# Substitutions in a minibinder against a DUF4143 domain-containing protein

The starting design is a 92-residue minibinder that lays three helices against a DUF4143 domain-containing protein from Bacillota. All structures and effects described here come from prediction, not measurement, and real binding may differ.

Target sequence: MIQALSEDPVIESLNIRERTVLKRWILSEIQGRMLEDIVLLETMMRWPGPGKEVFVLQFALGEFDMVIFDPEKLECEVFEIKHSQVRTREQARHLLDPENRRKTEFRYGPITRKTVLYRGETCEEDGIRYQNVEEYLMQAG

Starting design: RKSLLEYYRRFMEQAERGDPEEFLEAMKRFLKYFARRPNRVLSRLPSGEEREREQVSEIARRLASDVRAAARLIGADPAEVDEILRRFREAQ

Structure prediction before any mutation:
Amino acid sequence: MIQALSEDPVIESLNIRERTVLKRWILSEIQGRMLEDIVLLETMMRWPGPGKEVFVLQFALGEFDMVIFDPEKLECEVFEIKHSQVRTREQARHLLDPENRRKTEFRYGPITRKTVLYRGETCEEDGIRYQNVEEYLMQAG
Amino acid sequence: RKSLLEYYRRFMEQAERGDPEEFLEAMKRFLKYFARRPNRVLSRLPSGEEREREQVSEIARRLASDVRAAARLIGADPAEVDEILRRFREAQ
Repeated sequence: MIQALSEDPVIESLNIRERTVLKRWILSEIQGRMLEDIVLLETMMRWPGPGKEVFVLQFALGEFDMVIFDPEKLECEVFEIKHSQVRTREQARHLLDPENRRKTEFRYGPITRKTVLYRGETCEEDGIRYQNVEEYLMQAG
Repeated sequence: RKSLLEYYRRFMEQAERGDPEEFLEAMKRFLKYFARRPNRVLSRLPSGEEREREQVSEIARRLASDVRAAARLIGADPAEVDEILRRFREAQ
């Protein structure tokens, strides 16, 4: 959808107010996707321990933006990545979904940590680590 | 590590401001520093990591598409965008 809209002249056919709203929405989606890509790529560059795997895990409804699986310990960490400075309940929705947990743990072992990487302050709430993504990206390995 | 995040941040700031000329400059800087990262990751992955290799390849392709999409929304000169993206592909 983002590519189709960006390559389609539909934006020029809208009034100024409509164009502004649509542009902000599409740019926000682009920002989120690029942040996810940067986090994945930088995490893979660090190779978080021997033999660990880094990937996106897709579900029927939603996804974990990043999973770090340790096949030696048979355990994993799961992440959501948000381009937002503000915490919201929706950000952790997929991390807290019991079906997502069941499917993940069946294949990759116990989830040892659930993290939302975002642009706000690092804290922990309700079993979710909310971690500043810039601090994450600047840390050694 | 500092430079990729800084160039991403600058790129997004210029996309939000909507100035085509400043956006093109931020775009060039971001893509210049990003150009070799996917291949660097691929060279470091152990053999047999097919899922990770697919993801890295997809990231590289998706980056050019996302930057072009942002440039269109900003109204940046398509000829300059195409030239920047051509250089990005050559640098990889």

The binder's helix 1 places L4, L5, Y8 and F11 against the target's M34, L35, I38 and L137. On helix 2, F30, F34 and V41 cover a nonpolar stretch from target M34 to M45. Helix 3 runs from Q55, beside a target strand, to L73, on target K23, I26 and L27. Salt bridges include those from binder R37, R62 and D66 to target E42, D37 and R33, respectively.

Each step alters the baseline, the best design so far, and is compared with it.

## Step 1: Q55W

Q55W is predicted to impair binding severely. The glutamine on helix 3 lies against target M44 and F55 and hydrogen-bonds to the backbone of target V54 and V56. With tryptophan there is no reliable pose to inspect, though a large, rigid ring may fit poorly beside this strand.

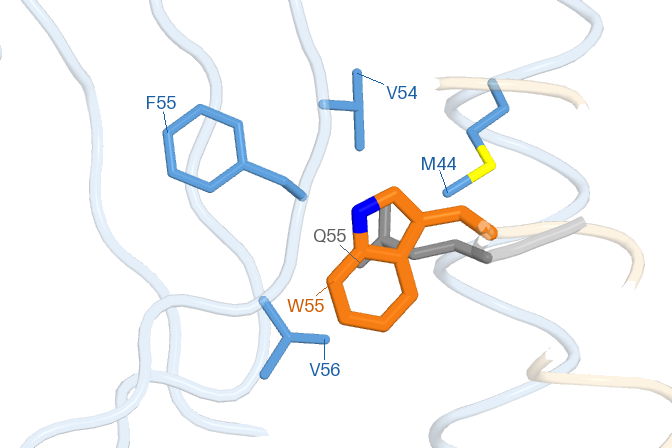
Q55W near target M44, V54, F55 and V56, with the old side chain in gray, the new one in orange and target residues in blue. Here and below, any dashes link polar atoms that lie close in one sampled model; the text goes by what most predictions agree on, which may be fewer bonds.

## Step 2: E52D/A69G

With E52D/A69G, the modelled interaction gets weaker. On helix 3, the shorter D52 leaves the like-charged target E53 and only grazes M44, while position 69 makes little contact as either alanine or glycine. The binder shifts, losing its R37 salt bridge to target E42. Glycine may loosen the helix, but the two effects cannot be separated.

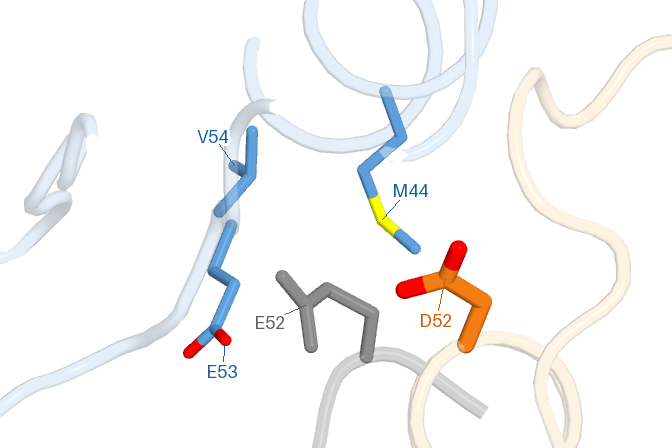
E52D beside target M44, E53 and V54.

## Step 3: F30V/R40Y/P46I

The calculation strongly disfavors F30V/R40Y/P46I. On helix 2, F30 spans target M34 and I38, whereas valine reaches only M34. Y40 keeps the contact with target M45 and adds packing and a backbone hydrogen bond at L41, but binder V41 loses target M44 and M45. Loop position 46 has no stable partner either way. Thinner nonpolar packing is a plausible cause.

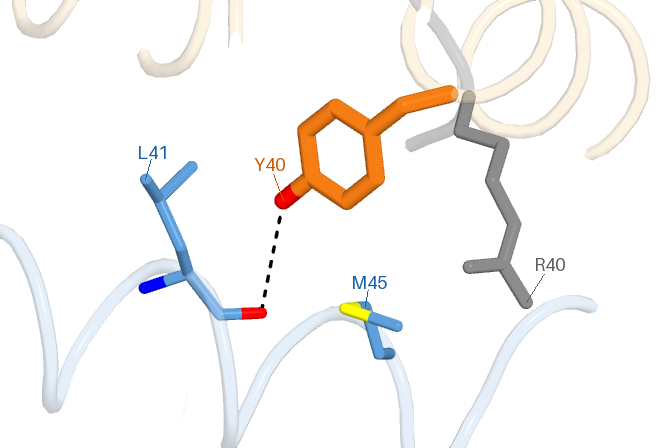
R40Y with target L41 and M45.

## Step 4: R1G/D66W/L73H

R1G/D66W/L73H is predicted to impair binding. Glycine removes a positive charge near target R46. On helix 3, W66 spreads over target I2, I30, R33 and M34 but gives up the salt bridge to R33, and H73 lacks the leucine's contact with target L27. The broader packing at 66 apparently does not offset the combined costs.

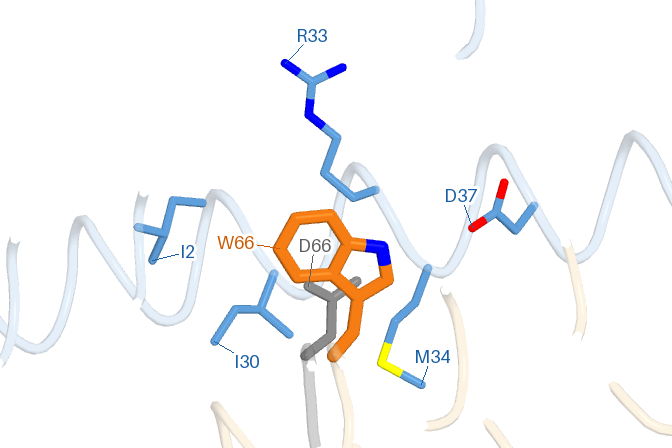
D66W among target I2, I30, R33, M34 and D37.

## Step 5: A15V/P46F/D66F

The modelled interaction weakens with A15V/P46F/D66F. V15 on helix 1 settles against target L27, F46 reaches target P50, and F66 trades the R33 salt bridge for target I26 while keeping I30. The binder also moves, separating its L4 from target E42 and its Y8 from L35. The larger side chains may gain their contacts by displacing others.

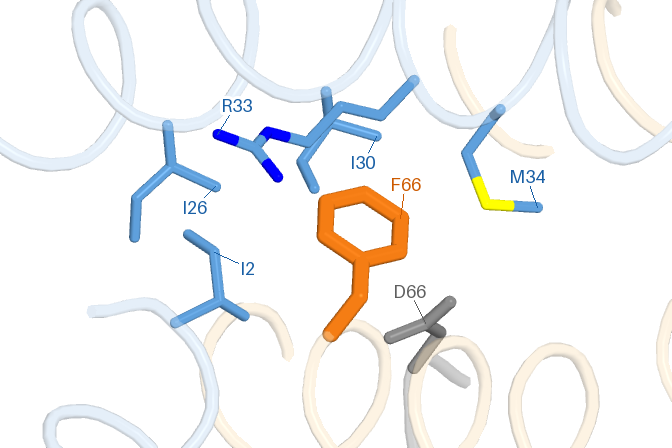
D66F with target I2, I26, I30, R33 and M34.

## Step 6: E52K

E52K leaves predicted binding essentially unchanged. The charge reversal removes a repulsion with target E53, and the lysine hydrogen-bonds to the loop backbone at target W47 and G49. Nearby losses may cancel this gain, including binder V41 on target M44 and the hydrogen bond from binder R44 to M45. The starting design remains the baseline.

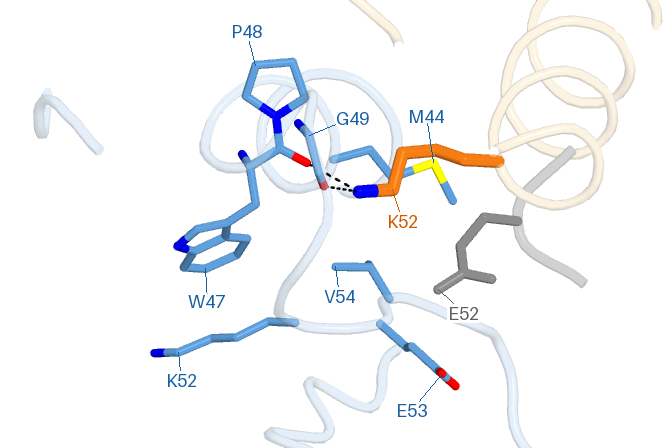
E52K near target M44, W47, P48, G49, K52, E53 and V54.

## Step 7: M12E

The calculation is indifferent to M12E. The methionine on helix 1 rests on target Q31, whereas glutamate forms a hydrogen bond with target H83 and a salt bridge with R119. These polar contacts seem to be worth about as much as the packing they replace, and the substitution is not kept.

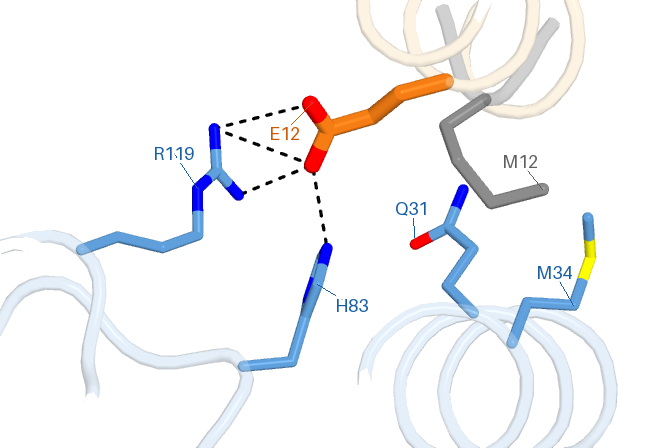
M12E with target Q31, M34, H83 and R119.

## Step 8: L4D

With L4D, the modelled interaction stays about as strong. Aspartate gives up the leucine's packing on target I38 and E42 and puts a negative charge near E42. The contacts do not explain why this is tolerated. The baseline keeps L4.

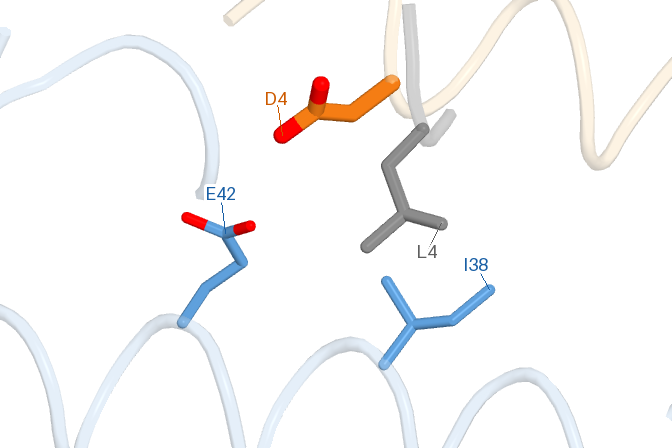
L4D next to target I38 and E42.

## Step 9: L63V

L63V is predicted to improve binding and enters the baseline. The leucine on helix 3 presses on target M34, while the shorter valine only brushes M34 and D37. No new contact accounts for the gain. A smaller side chain may let its neighbors sit more comfortably around M34.

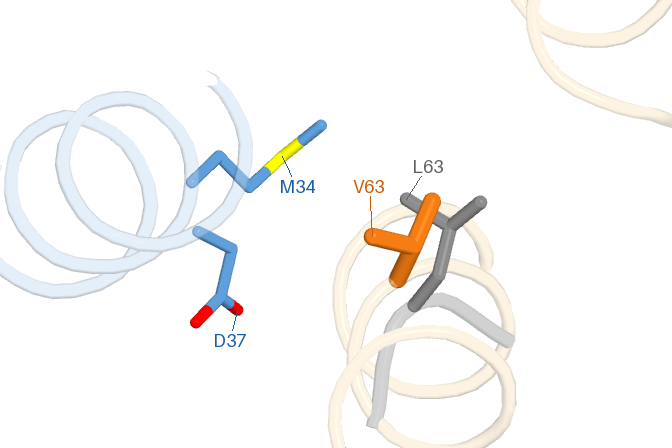
L63V facing target M34 and D37.

## Step 10: F34H/R40L

The modelled interaction gets much weaker with F34H/R40L. On helix 2, F34 covers target L41, but the smaller, more polar histidine finds no lasting contact. L40 still meets target M45, as arginine does. The pose changes, and binder Q55 and R62 leave target M44 and R33. Loss of the phenyl ring is the likelier cause, although it is not tested alone.

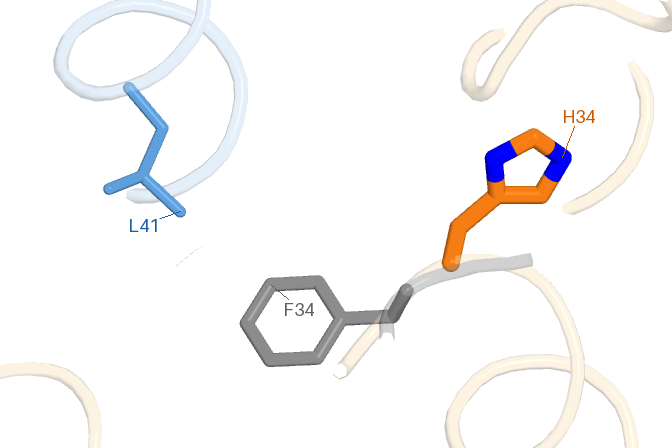
F34H near target L41.

## Step 11: D66N

D66N has no clear effect on predicted binding and is not retained. Asparagine stays against target M34 but loses I30 and the R33 salt bridge, while also removing the repulsion with target D37. These changes may balance. The bridge therefore looks dispensable, and its loss alone is unlikely to explain the designs with aromatic residues at 66.

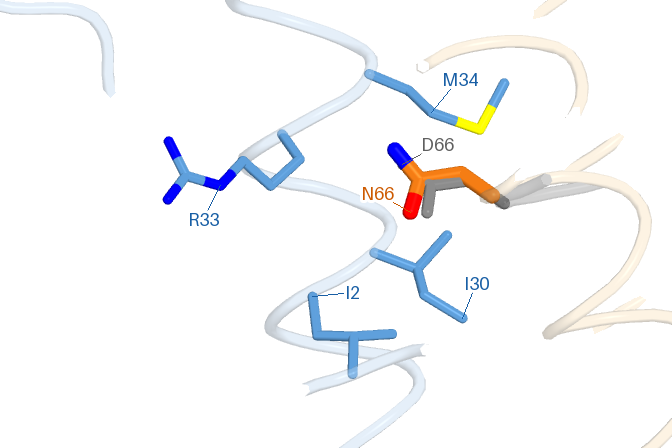
D66N with target I2, I30, R33 and M34.

## Step 12: Y8H/E52K

Y8H/E52K is favored by the calculation, and both substitutions join the baseline. H8 keeps the tyrosine's packing on target Q31, M34, L35 and I38, but loses H83 and the hydrogen bond to the Q31 backbone. Binder K52 again bonds to the backbone of target W47 and G49, while binder L5 and M12 gain target I38 and L27.

The smaller ring may seat helix 1 better. E52K alone was neutral on the earlier baseline, but that does not separate an effect of H8 from one of the combination.

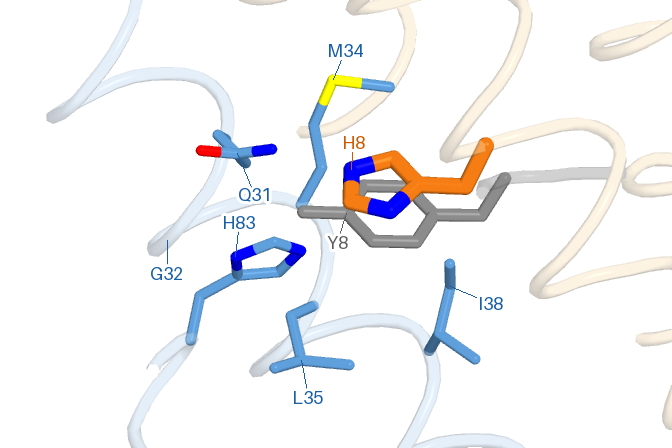
Y8H among target Q31, G32, M34, L35, I38 and H83.

## Step 13: V67K

V67K is predicted to impair binding sharply. The valine on helix 3 only skims target M34, and lysine has no stable target contact. Yet the binder shifts, pulling its H8 off target Q31 and M34 and its L5 off I38. The valine may support the binder's own helix packing, where a long, charged side chain would be disruptive.

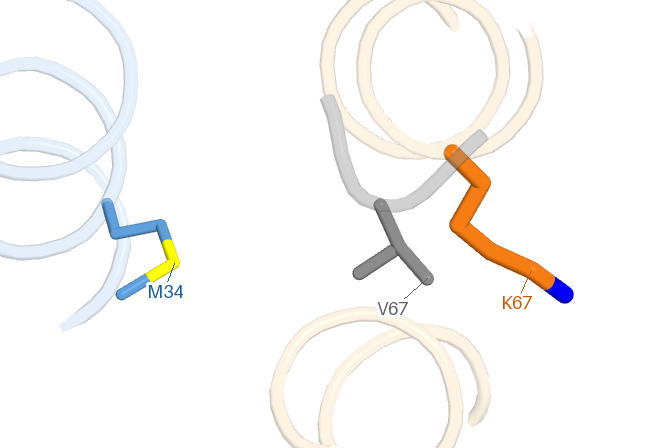
V67K near target M34.

## Step 14: Q55R

Predicted binding holds steady with Q55R, so the baseline stands. Arginine keeps target M44 and adds F55, but drops the hydrogen bond to the V54 backbone. That bond appears replaceable, which suggests that tryptophan's difficulty here comes from shape: arginine is also large, but it can bend.

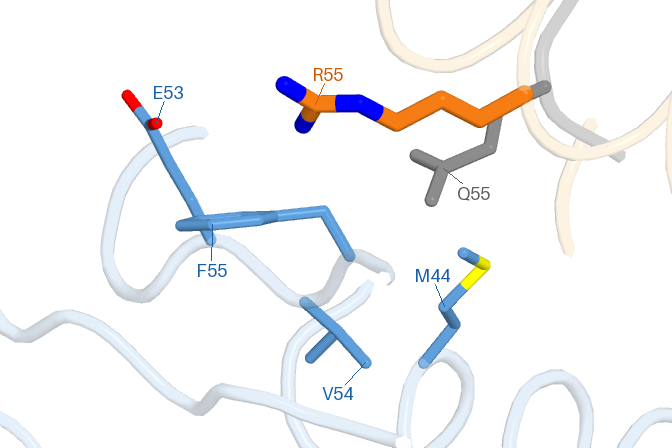
Q55R with target M44, E53, V54 and F55.

## Step 15: L5P/F34A

L5P/F34A is heavily disfavored by the calculation. L5 touches target I38, E134 and L137, while proline keeps only L137 and may distort helix 1. A34 cannot reach target L41, and binder V56 loses L41 too. Both designs that replace F34 fare much worse, consistent with a need for its ring, though each carries another substitution.

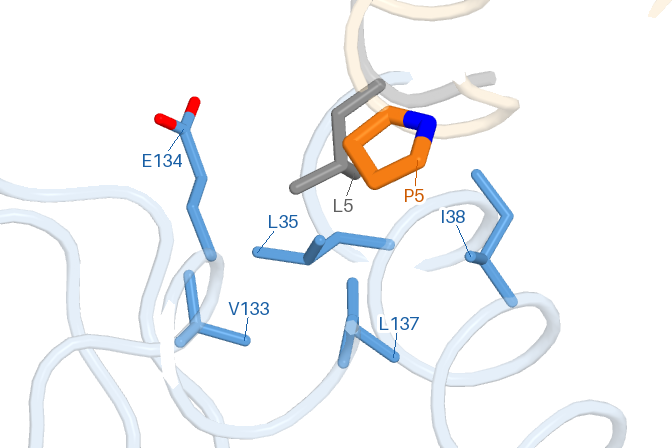
L5P with target L35, I38, V133, E134 and L137.

## Step 16: P38M/Q55R/L73V

With P38M/Q55R/L73V, the modelled interaction gets stronger, and all three are carried forward. M38 contacts target L41 as the proline does, R55 exchanges target M44 and the V54 hydrogen bond for F55, and V73 preserves the packing on target K23, I26 and L27. Binder L4 gains target E42.

Q55R alone is neutral, so the gain probably involves one or both of the other substitutions. Replacing proline could make helix 2 more regular, but the contacts do not settle this.

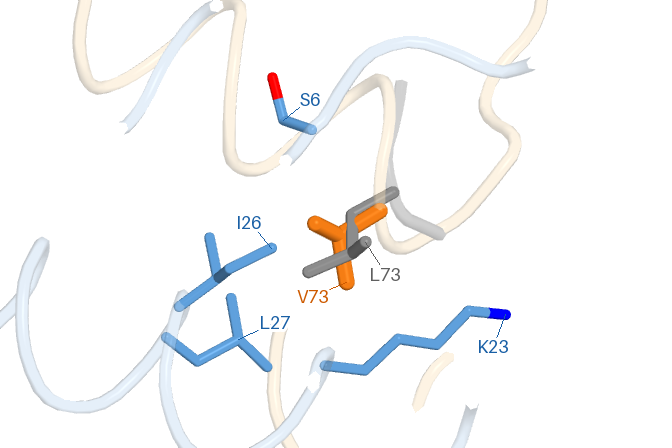
L73V against target S6, K23, I26 and L27.

## Step 17: A69L

A69L makes little difference to the modelled interaction and is not adopted. Leucine turns the alanine's glancing contacts on helix 3 into packing on target I2, I26 and I30. In exchange, binder S65 loses its hydrogen bond to target Q3 and V73 leaves L27, which may offset the gain.

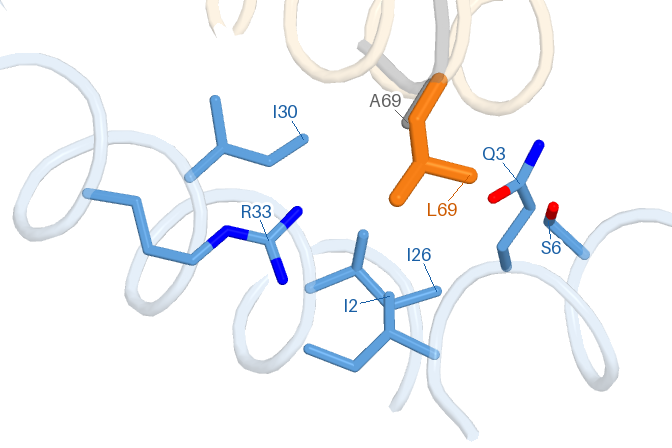
A69L among target I2, Q3, S6, I26, I30 and R33.

## The resulting design

The best design carries Y8H/P38M/E52K/Q55R/L63V/L73V. It is predicted to bind far better than the starting design, and its interface is modelled with confidence.

Final sequence: RKSLLEYHRRFMEQAERGDPEEFLEAMKRFLKYFARRMNRVLSRLPSGEERKRERVSEIARRVASDVRAAARVIGADPAEVDEILRRFREAQ

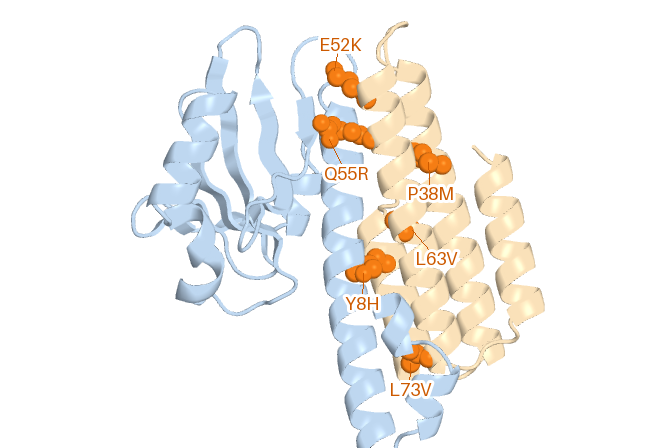
The whole final complex, with the target in pale blue, the binder in pale orange and side chains that differ from the start as orange spheres.

## What this target wants from a binder

The predictions favor well-fitted nonpolar cover over the target's helical surface from L27 to M45. Binder F30 on target M34 and I38, and F34 on L41, appear worth keeping as aromatics, although neither is changed alone. Binder L5, F11, V41 and I59 extend this cover, with histidine at 8 against target Q31, M34, L35 and I38.

On helix 3, the calculation favors valine over leucine at 63 and over lysine at 67, and valine at 73 suffices to cover target K23, I26 and L27. Position 55 accepts a flexible polar side chain, either glutamine or arginine, and lysine at 52 can reach the backbone of the target loop around G49. Binder R37 and R62 retain salt bridges to target E42 and D37, while 66 tolerates aspartate or asparagine.

The predictions argue against tryptophan at 55 and lysine at 67. Less certainly, because these come with other substitutions, they also disfavor smaller residues at 30 and 34, proline at 5 and aromatics at 66. Added contacts or salt bridges alone do not reliably improve predicted binding, and the favored designs largely preserve the existing packing.